Tuning a nanobody against a Meiothermus cupredoxin domain-containing protein

The target is a cupredoxin domain-containing protein from Meiothermus: MRITGLMPLLLWLVSCGEFTNPNPGACQVVRMVSTQTGFRLANSNSANVSVKAGGCVEFVNDDANSVHNAQSRPGAPSNLAFNTAILTRDQSQKVVFNIVGEVEYICGVGSHATTMNGRITVQP

The starting binder is a nanobody, numbered sequentially along its chain: QVQLVESGGGLVQAGGSLRLSCAASGRTSNISLYAWFRQAPGKEREFVAAVTSKDITEYADSVKGRFTISRDNAKNTVFLQMNSLKPEDTAVYYCAAQRRLSGPETTQPEQYWGQGTQVTVSS

In silico complex, binder last:
């Protein structure tokens, strides 16, 4: 058996004694700003978010004028597919991404996908 | 706990109208959103319409101008008025509700689903 051999992946990323979910409340935060503006990371002007495998994204609805969700674009690989609930103002939902890969995400409410889309990159 | 019971489905000819109702019972004081979804045989469930506790509404493009979502807070009931029905509207229609949790709870909303009501539109 085996060494899980994957621990040398990135030495500065591997924390001794933290094999469980080490960041239960520390997600990358993506704001749903408005239908027109779309998704934005809390600390940048981008809708494109990177997380490490096992990390999470927290989608937060900051739009007082509409409801939104975040979901993988239809046709995404099943191991990267996700779909949040429809969120009202100030509600949020965390999604954990365990599989390395890349997935496009949208808001599936009404016609919002036209302006509300982005990309999630899950890194080793 | 929230229970949702849909009613008002049935068989109708194309061009006709139906009004669906969804009665909510149980812990309804913190419901933040009601929604209708539908699922045709062999297809994925799709969003139809939503209304919030502040009367913000959203509709799928395929139903805009034909369907109207509304609610009666005194009766904890949400409605879907469906006009100008097409055979493509044939599906099981599901009512959904989300409760906003108070206090230091998780950020994930509680979702509740009804058992569905069949709508069949014949040409």
């Amino acid at each position: 058996m085996r060494i899980t051999g994957l621990m040398p992946l990135l030495l500065w990323l591997v924390s001794c004694g933290e094999f469980t979910n080490p960041n239960p409340g520390a997600c990358q935060v993506v704001r749903m700003v408005s239908t027109q503006t779309g998704f934005r990371l809390a600390n940048s002007n981008s809708a494109n978010v990177s997380v490490k495998a096992g990390g999470c994204v927290e989608f937060v609805n900051d739009d007082a004028n509409s409801v939104h969700n975040a979901q993988s674009r239809p046709g995404a690989p099943s191991n990267l597919a996700f779909n949040t609930a429809i969120l009202t103002r100030d509600q949020s939902q965390k999604v954990v991404f365990n599989i390395v890969g890349e997935v496009e995400y949208i808001c599936g409410v009404g016609s919002h996908a036209t302006t509300m889309n982005g990309r999630i990159t899950v890194q080793p | 706990q929230v229970q949702l019971v849909e009613s008002g489905g049935g068989l109708v000819q194309a061009g006709g109208s139906l009004r669906l109702s969804c009665a909510a019972s149980g812990r309804t004081s913190n419901i933040s959103l009601y929604a209708w979804f539908r699922q045709a045989p062999g297809k994925e469930r799709e969003f139809v319409a939503a209304v919030t506790s502040k009367d913000i509404t959203e509709y799928a493009d395929s139903v805009k101008g034909r369907f109207t979502i509304s609610r009666d807070n005194a009766k904890n009931t949400v409605f879907l008025q469906m006009n100008s029905l097409k055979p493509e509207d044939t599906a099981v229609y599901y009512c959904a509700a989300q409760r906003r949790l108070s206090g230091p709870e998780t950020t994930q909303p509680e979702q509740y689903w009804g058992q569905g009501t069949q709508v069949t539109v014949s040409s």

Every structure and binding outcome here comes from computation, and none has been measured.

Could E58Y+P109A strengthen the nanobody's binding to the target?

Prediction: No, it likely reduces binding greatly. In the starting binder, Glu58 of CDR2 hydrogen-bonds to target Ser66 and His112, while Pro109 of CDR3 rests on target Leu87. The variant cannot be placed reliably on the target. Losing the glutamate's bonds is a plausible cause, but this step cannot separate the mutations, and both are dropped.

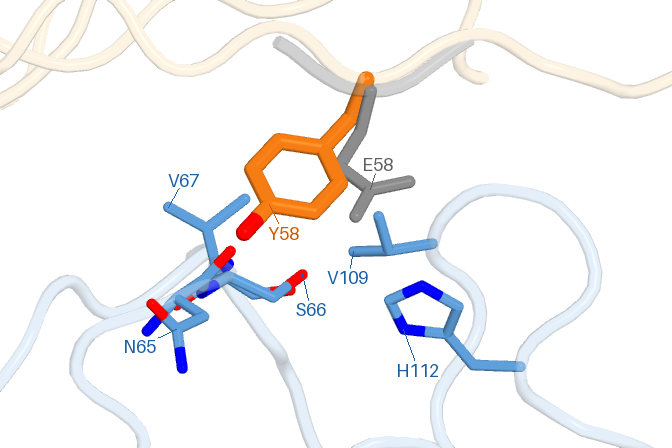
E58Y overlaid on the earlier pose near target Ser66, Val109 and His112, with the old side chain gray, the new one orange and target residues blue. These views use one predicted model apiece and draw its polar contacts as dashes; only those that persist from model to model count as bonds in the text.

Does S32H retain, exceed or fall short of the binding of the parent sequence, the best design so far?

Prediction: It exceeds it. Ser32 in CDR1 only grazes target Thr88 and Gln91, whereas histidine lies against Thr88 and hydrogen-bonds to it. Binder Gln98 also gains a bond to target Gln91. The larger side chain probably spans a gap that serine leaves open. S32H joins the parent sequence.

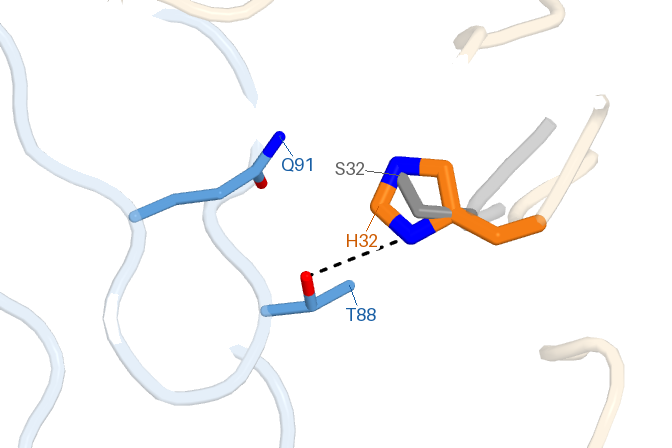
S32H beside target Thr88 and Gln91.

How does the Q98V variant bind compared with the parent sequence?

Prediction: It binds more tightly. Gln98 in CDR3 hydrogen-bonds to target Gln91 and the backbone of target Ile86, and valine merely brushes both. However, binder Gln111 now bonds to that backbone. The gain may come from a compact residue letting another part of the loop take over the polar role. Q98V is kept.

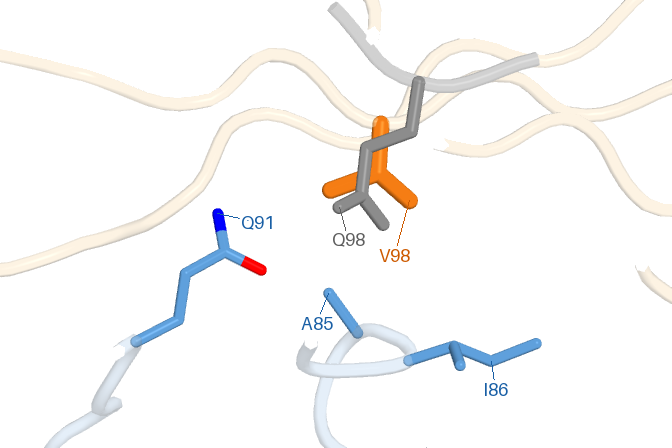
Q98V with target Ala85, Ile86 and Gln91.

Could H32L+E105N boost binding?

Prediction: No, binding likely stays about level. In the current parent, binder His32 touches target Thr88 and hydrogen-bonds to target Gln91; leucine keeps only packing against Gln91. CDR3 position 105 has no lasting contact either way. Elsewhere, binder Asp61 gains a bond to target Ser111, and binder Leu33 loses target Thr88. Bulk may matter more than hydrogen bonding at position 32. Neither mutation is kept.

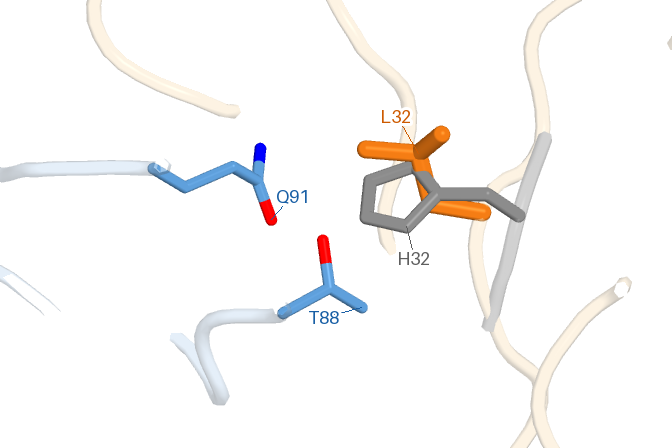
H32L next to target Thr88 and Gln91.

Does I56W+Y59K match, surpass or fall short of the parent's binding?

Prediction: It falls far short. In CDR2, Trp56 leans on target Asn65 as isoleucine does, and Lys59 skims target Gly110 where tyrosine skims Gly110 and Ser111. Binder Leu33 loses target Thr88, but that also happens in the previous step without evident cost. The contacts do not explain so large a drop, and the parent stands.

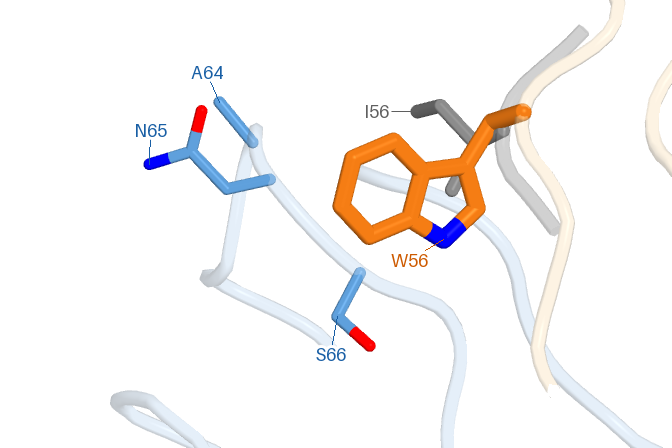
I56W near target Ala64, Asn65 and Ser66.

How does T52S+P109V compare with the parent sequence?

Prediction: It binds more tightly. CDR2 position 52 stays at the fringe of target Val67 and Thr88. In CDR3, Pro109 lies against target Ala85, Leu87 and Gln93, while its replacement valine meets target Gln91. Binder Thr107 gains a backbone-to-backbone hydrogen bond with target Ser92, and binder Ile56 and Val98 gain packing on target Ser66 and Ala85, respectively. Removing proline's rigid ring may let the loop settle, though neither mutation can be credited alone. Both are carried forward.

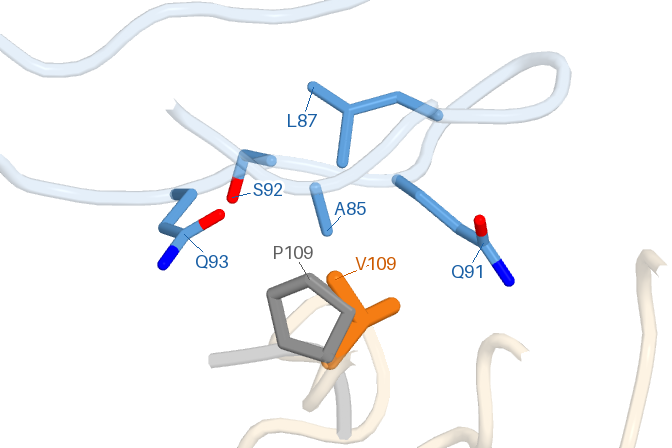
P109V among target Ala85, Leu87, Gln91, Ser92 and Gln93.

Could T57I tighten the hold on the target?

Prediction: No, binding likely stays much the same. Neither threonine nor isoleucine at this CDR2 position keeps contact with the target, so the added hydrophobic surface presumably has nothing to cover. The parent keeps Thr57.

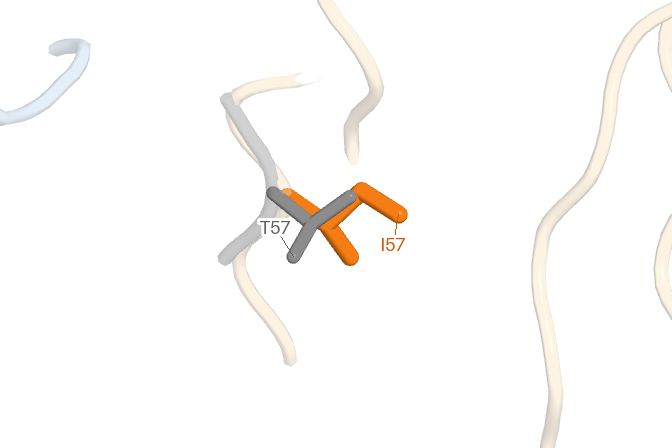
T57I, with no target residue close enough to draw.

Does A50M retain, exceed or fall short of the parent's binding?

Prediction: It falls short by a wide margin. Ala50 in CDR2 just reaches target Val67, and with methionine no dependable bound arrangement emerges. A light contact need not mean spare room: the long side chain probably crowds the interface. Ala50 stays.

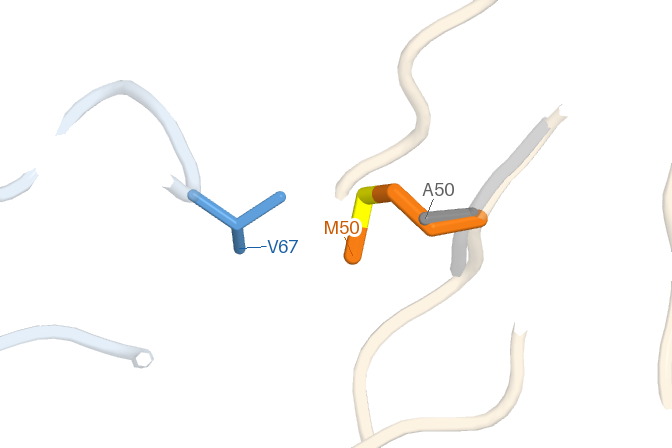
A50M overlaid on the earlier pose beside target Val67.

How does the V109M variant bind relative to the parent sequence?

Prediction: It binds far more weakly. Binder Val109 sits against target Gln91, while the methionine variant has no trustworthy placement. This part of CDR3 may suit a short, branched side chain better than a long, flexible one. The mutation is discarded.

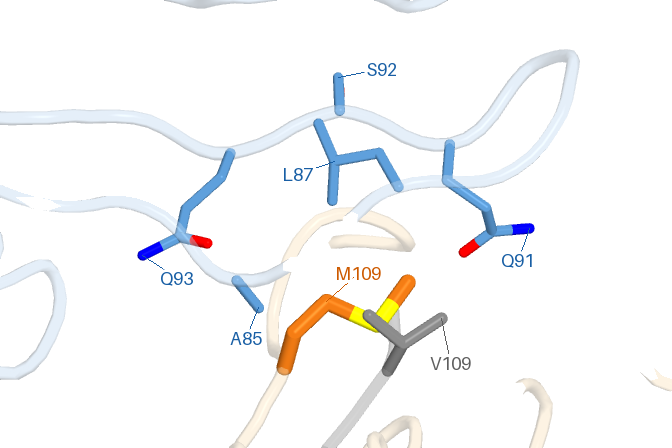
V109M with target Ala85, Leu87, Gln91 and Gln93.

Could E58H improve binding?

Prediction: No, it likely weakens binding sharply. Binder Glu58 hydrogen-bonds to target Ser66 and His112 and packs against target Val109 and His112. With histidine, the model finds no convincing complex. A ring probably cannot reproduce the carboxylate's charge and geometry, which also fits the earlier step containing E58Y. Glu58 remains.

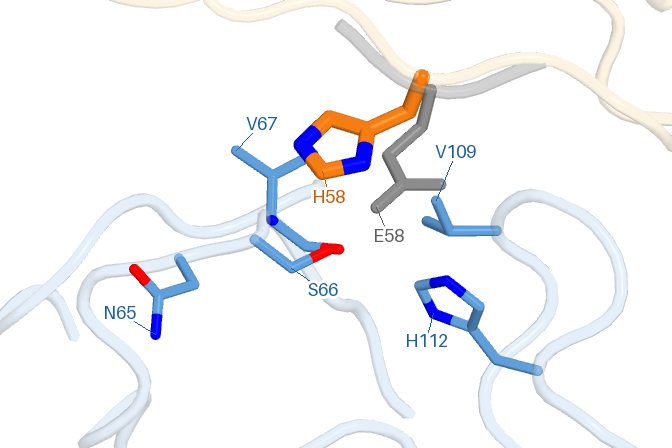
E58H overlaid on the earlier pose near target Ser66, Val109 and His112.

Does Q111Y preserve, exceed or fall below the parent's binding?

Prediction: It falls far below it. Tyrosine keeps this CDR3 position against target Ala85 but lacks glutamine's hydrogen bond to the target Ile86 backbone. Binder Glu58 also loses its packing on target His112, although binder Val109 picks up target Leu87. Extra packing seems a poor substitute for an amide paired with the backbone. Gln111 is retained.

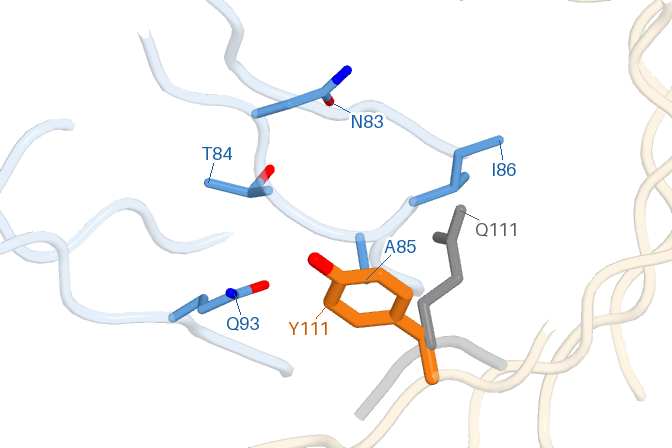
Q111Y beside target Thr84, Ala85 and Ile86.

How does L33G bind compared with the parent sequence?

Prediction: It binds much more weakly. Leu33 in CDR1 nestles against target Val67, Ile86 and Thr88, whereas glycine makes no stable contact. Removing the side chain likely uncovers this largely hydrophobic patch and may loosen the loop. The parent is unchanged.

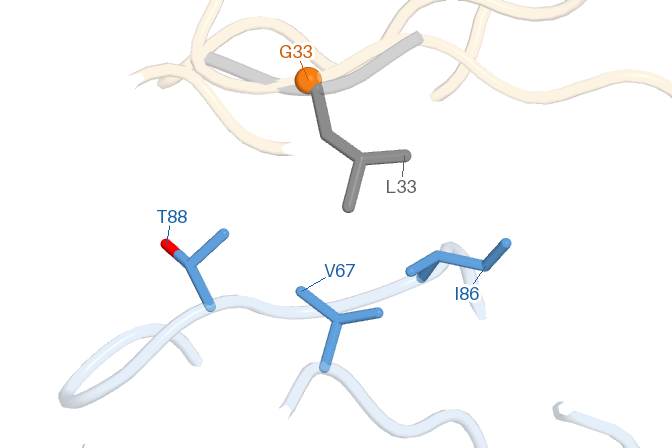
L33G facing target Val67, Ile86 and Thr88.

Could V98A raise affinity for the target?

Prediction: No, it likely reduces binding. Binder Val98 rests on target Ala85, while alanine only grazes target Ile86. Binder His32 gains packing on target Thr88 and Gln91, and binder Val109 on target Leu87, apparently without making up the loss. Alanine may be too small for this CDR3 site, and valine stays.

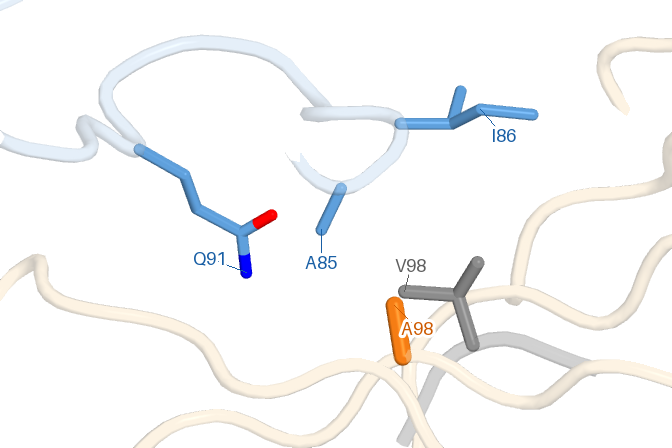
V98A near target Ala85, Ile86 and Gln91.

Does P104R+E105G retain, exceed or fall short of the parent's binding?

Prediction: It roughly retains it. These CDR3 positions make no persistent target contact before or after, which probably explains why sizeable changes in charge and flexibility matter so little. Neither mutation is adopted.

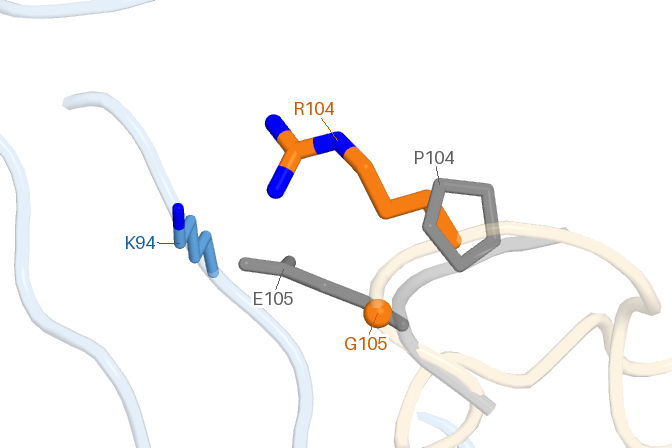
P104R+E105G with target Lys94.

How does the Y59F variant compare with the parent sequence?

Prediction: It binds about as well. Both rings at this CDR2 position lightly touch target Gly110 and Ser111, suggesting that the tyrosine hydroxyl adds little. The parent keeps Tyr59.

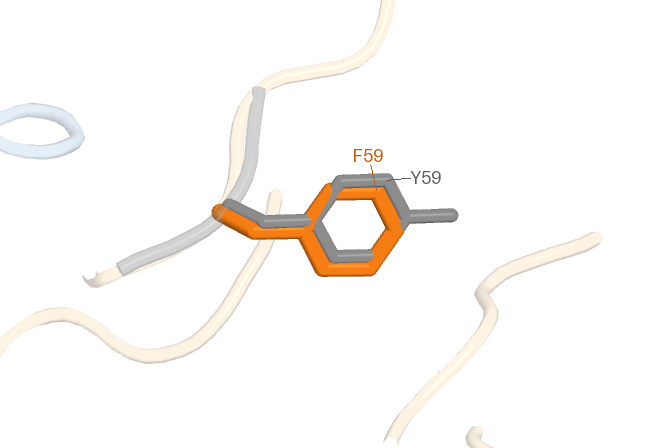
Y59F, with no target residue near enough to be shown.

Could T57I+Q108T strengthen binding?

Prediction: No, binding likely stays about level. Binder position 57 again remains out of contact. In CDR3, Gln108 hydrogen-bonds to target Ser92, which the shorter threonine scarcely reaches, so that bond appears dispensable. The pair is not carried forward.

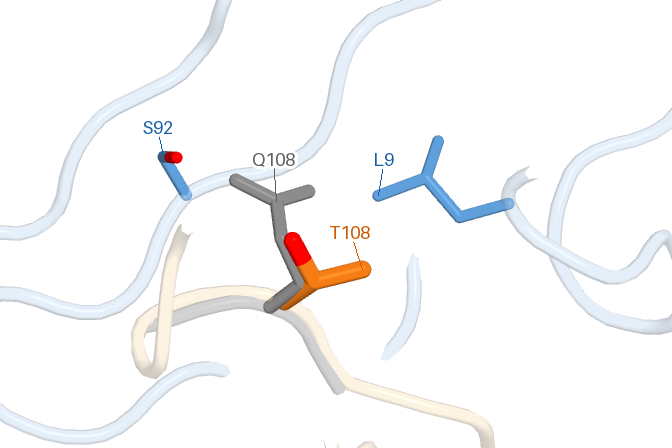
Q108T beside target Leu9 and Ser92, with the old binder overlaid on the new pose.

Does L33A+S52G match, exceed or fall short of the parent's binding?

Prediction: It falls far short. Binder Ala33 gives up leucine's packing and keeps only a faint touch on target Thr88, while Gly52, like serine, skims target Val67 and Thr88. Binder Glu58 and Val98 gain packing on target Val67 and Ile86, respectively. Given L33G, losing leucine is the likelier cause, though S52G may contribute. Both are dropped.

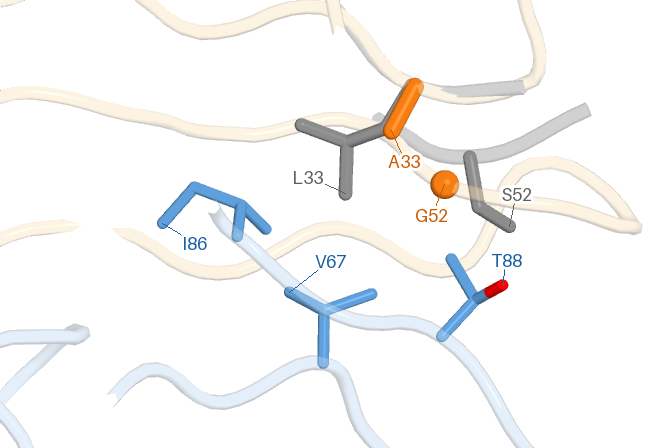
L33A+S52G with target Val67, Ile86 and Thr88.

How does Y59L+V109T bind relative to the parent sequence?

Prediction: It binds far more weakly. The binder loses its aromatic ring near target Gly110 and Ser111, and the valine against target Gln91 becomes a similarly shaped but polar threonine. No reliable complex is obtained, so contacts cannot show which change is responsible. Neither is kept.

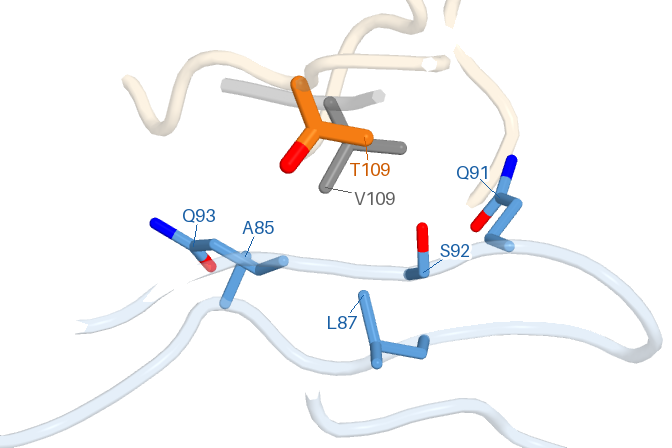
V109T overlaid on the earlier pose near target Leu87, Gln91 and Gln93.

The best design overall carries S32H+T52S+Q98V+P109V and is predicted to bind far better than the starting nanobody, with a confidently modelled interface: QVQLVESGGGLVQAGGSLRLSCAASGRTSNIHLYAWFRQAPGKEREFVAAVSSKDITEYADSVKGRFTISRDNAKNTVFLQMNSLKPEDTAVYYCAAVRRLSGPETTQVEQYWGQGTQVTVSS

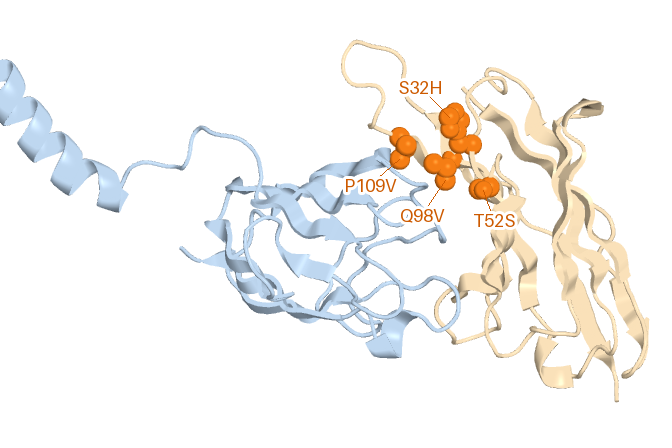
The final complex, with the target pale blue, the binder pale orange and side chains that differ from the start as orange spheres.

The predictions favor a binder that covers the target's hydrophobic surface and places polar partners around it. Binder Leu33 covers target Val67, Ile86 and Thr88, joined on Ile86 by framework Phe37 and Phe47. Binder Glu58 supplies a carboxylate for target Ser66 and His112, and binder Gln111 an amide for the target Ile86 backbone. The final model also has binder Ile56 on target Asn65 and Ser66, binder Thr107 bonded to target Ser92, and framework Glu44 bonded to the target Gly75 backbone, though no step isolates their contributions.

Elsewhere on the binder, the predictions favor compact valines at 98 and 109, the latter introduced together with Ser52, a small residue at 50, something larger than serine at 32, and possibly an aromatic ring at 59. The mutations tried at 57, 104, 105 and 108 make little predicted difference. The changes to avoid, by these models, are shrinking Leu33 or Val98, replacing Glu58 or Gln111 with a ring, and putting a long side chain such as methionine at 50 or 109.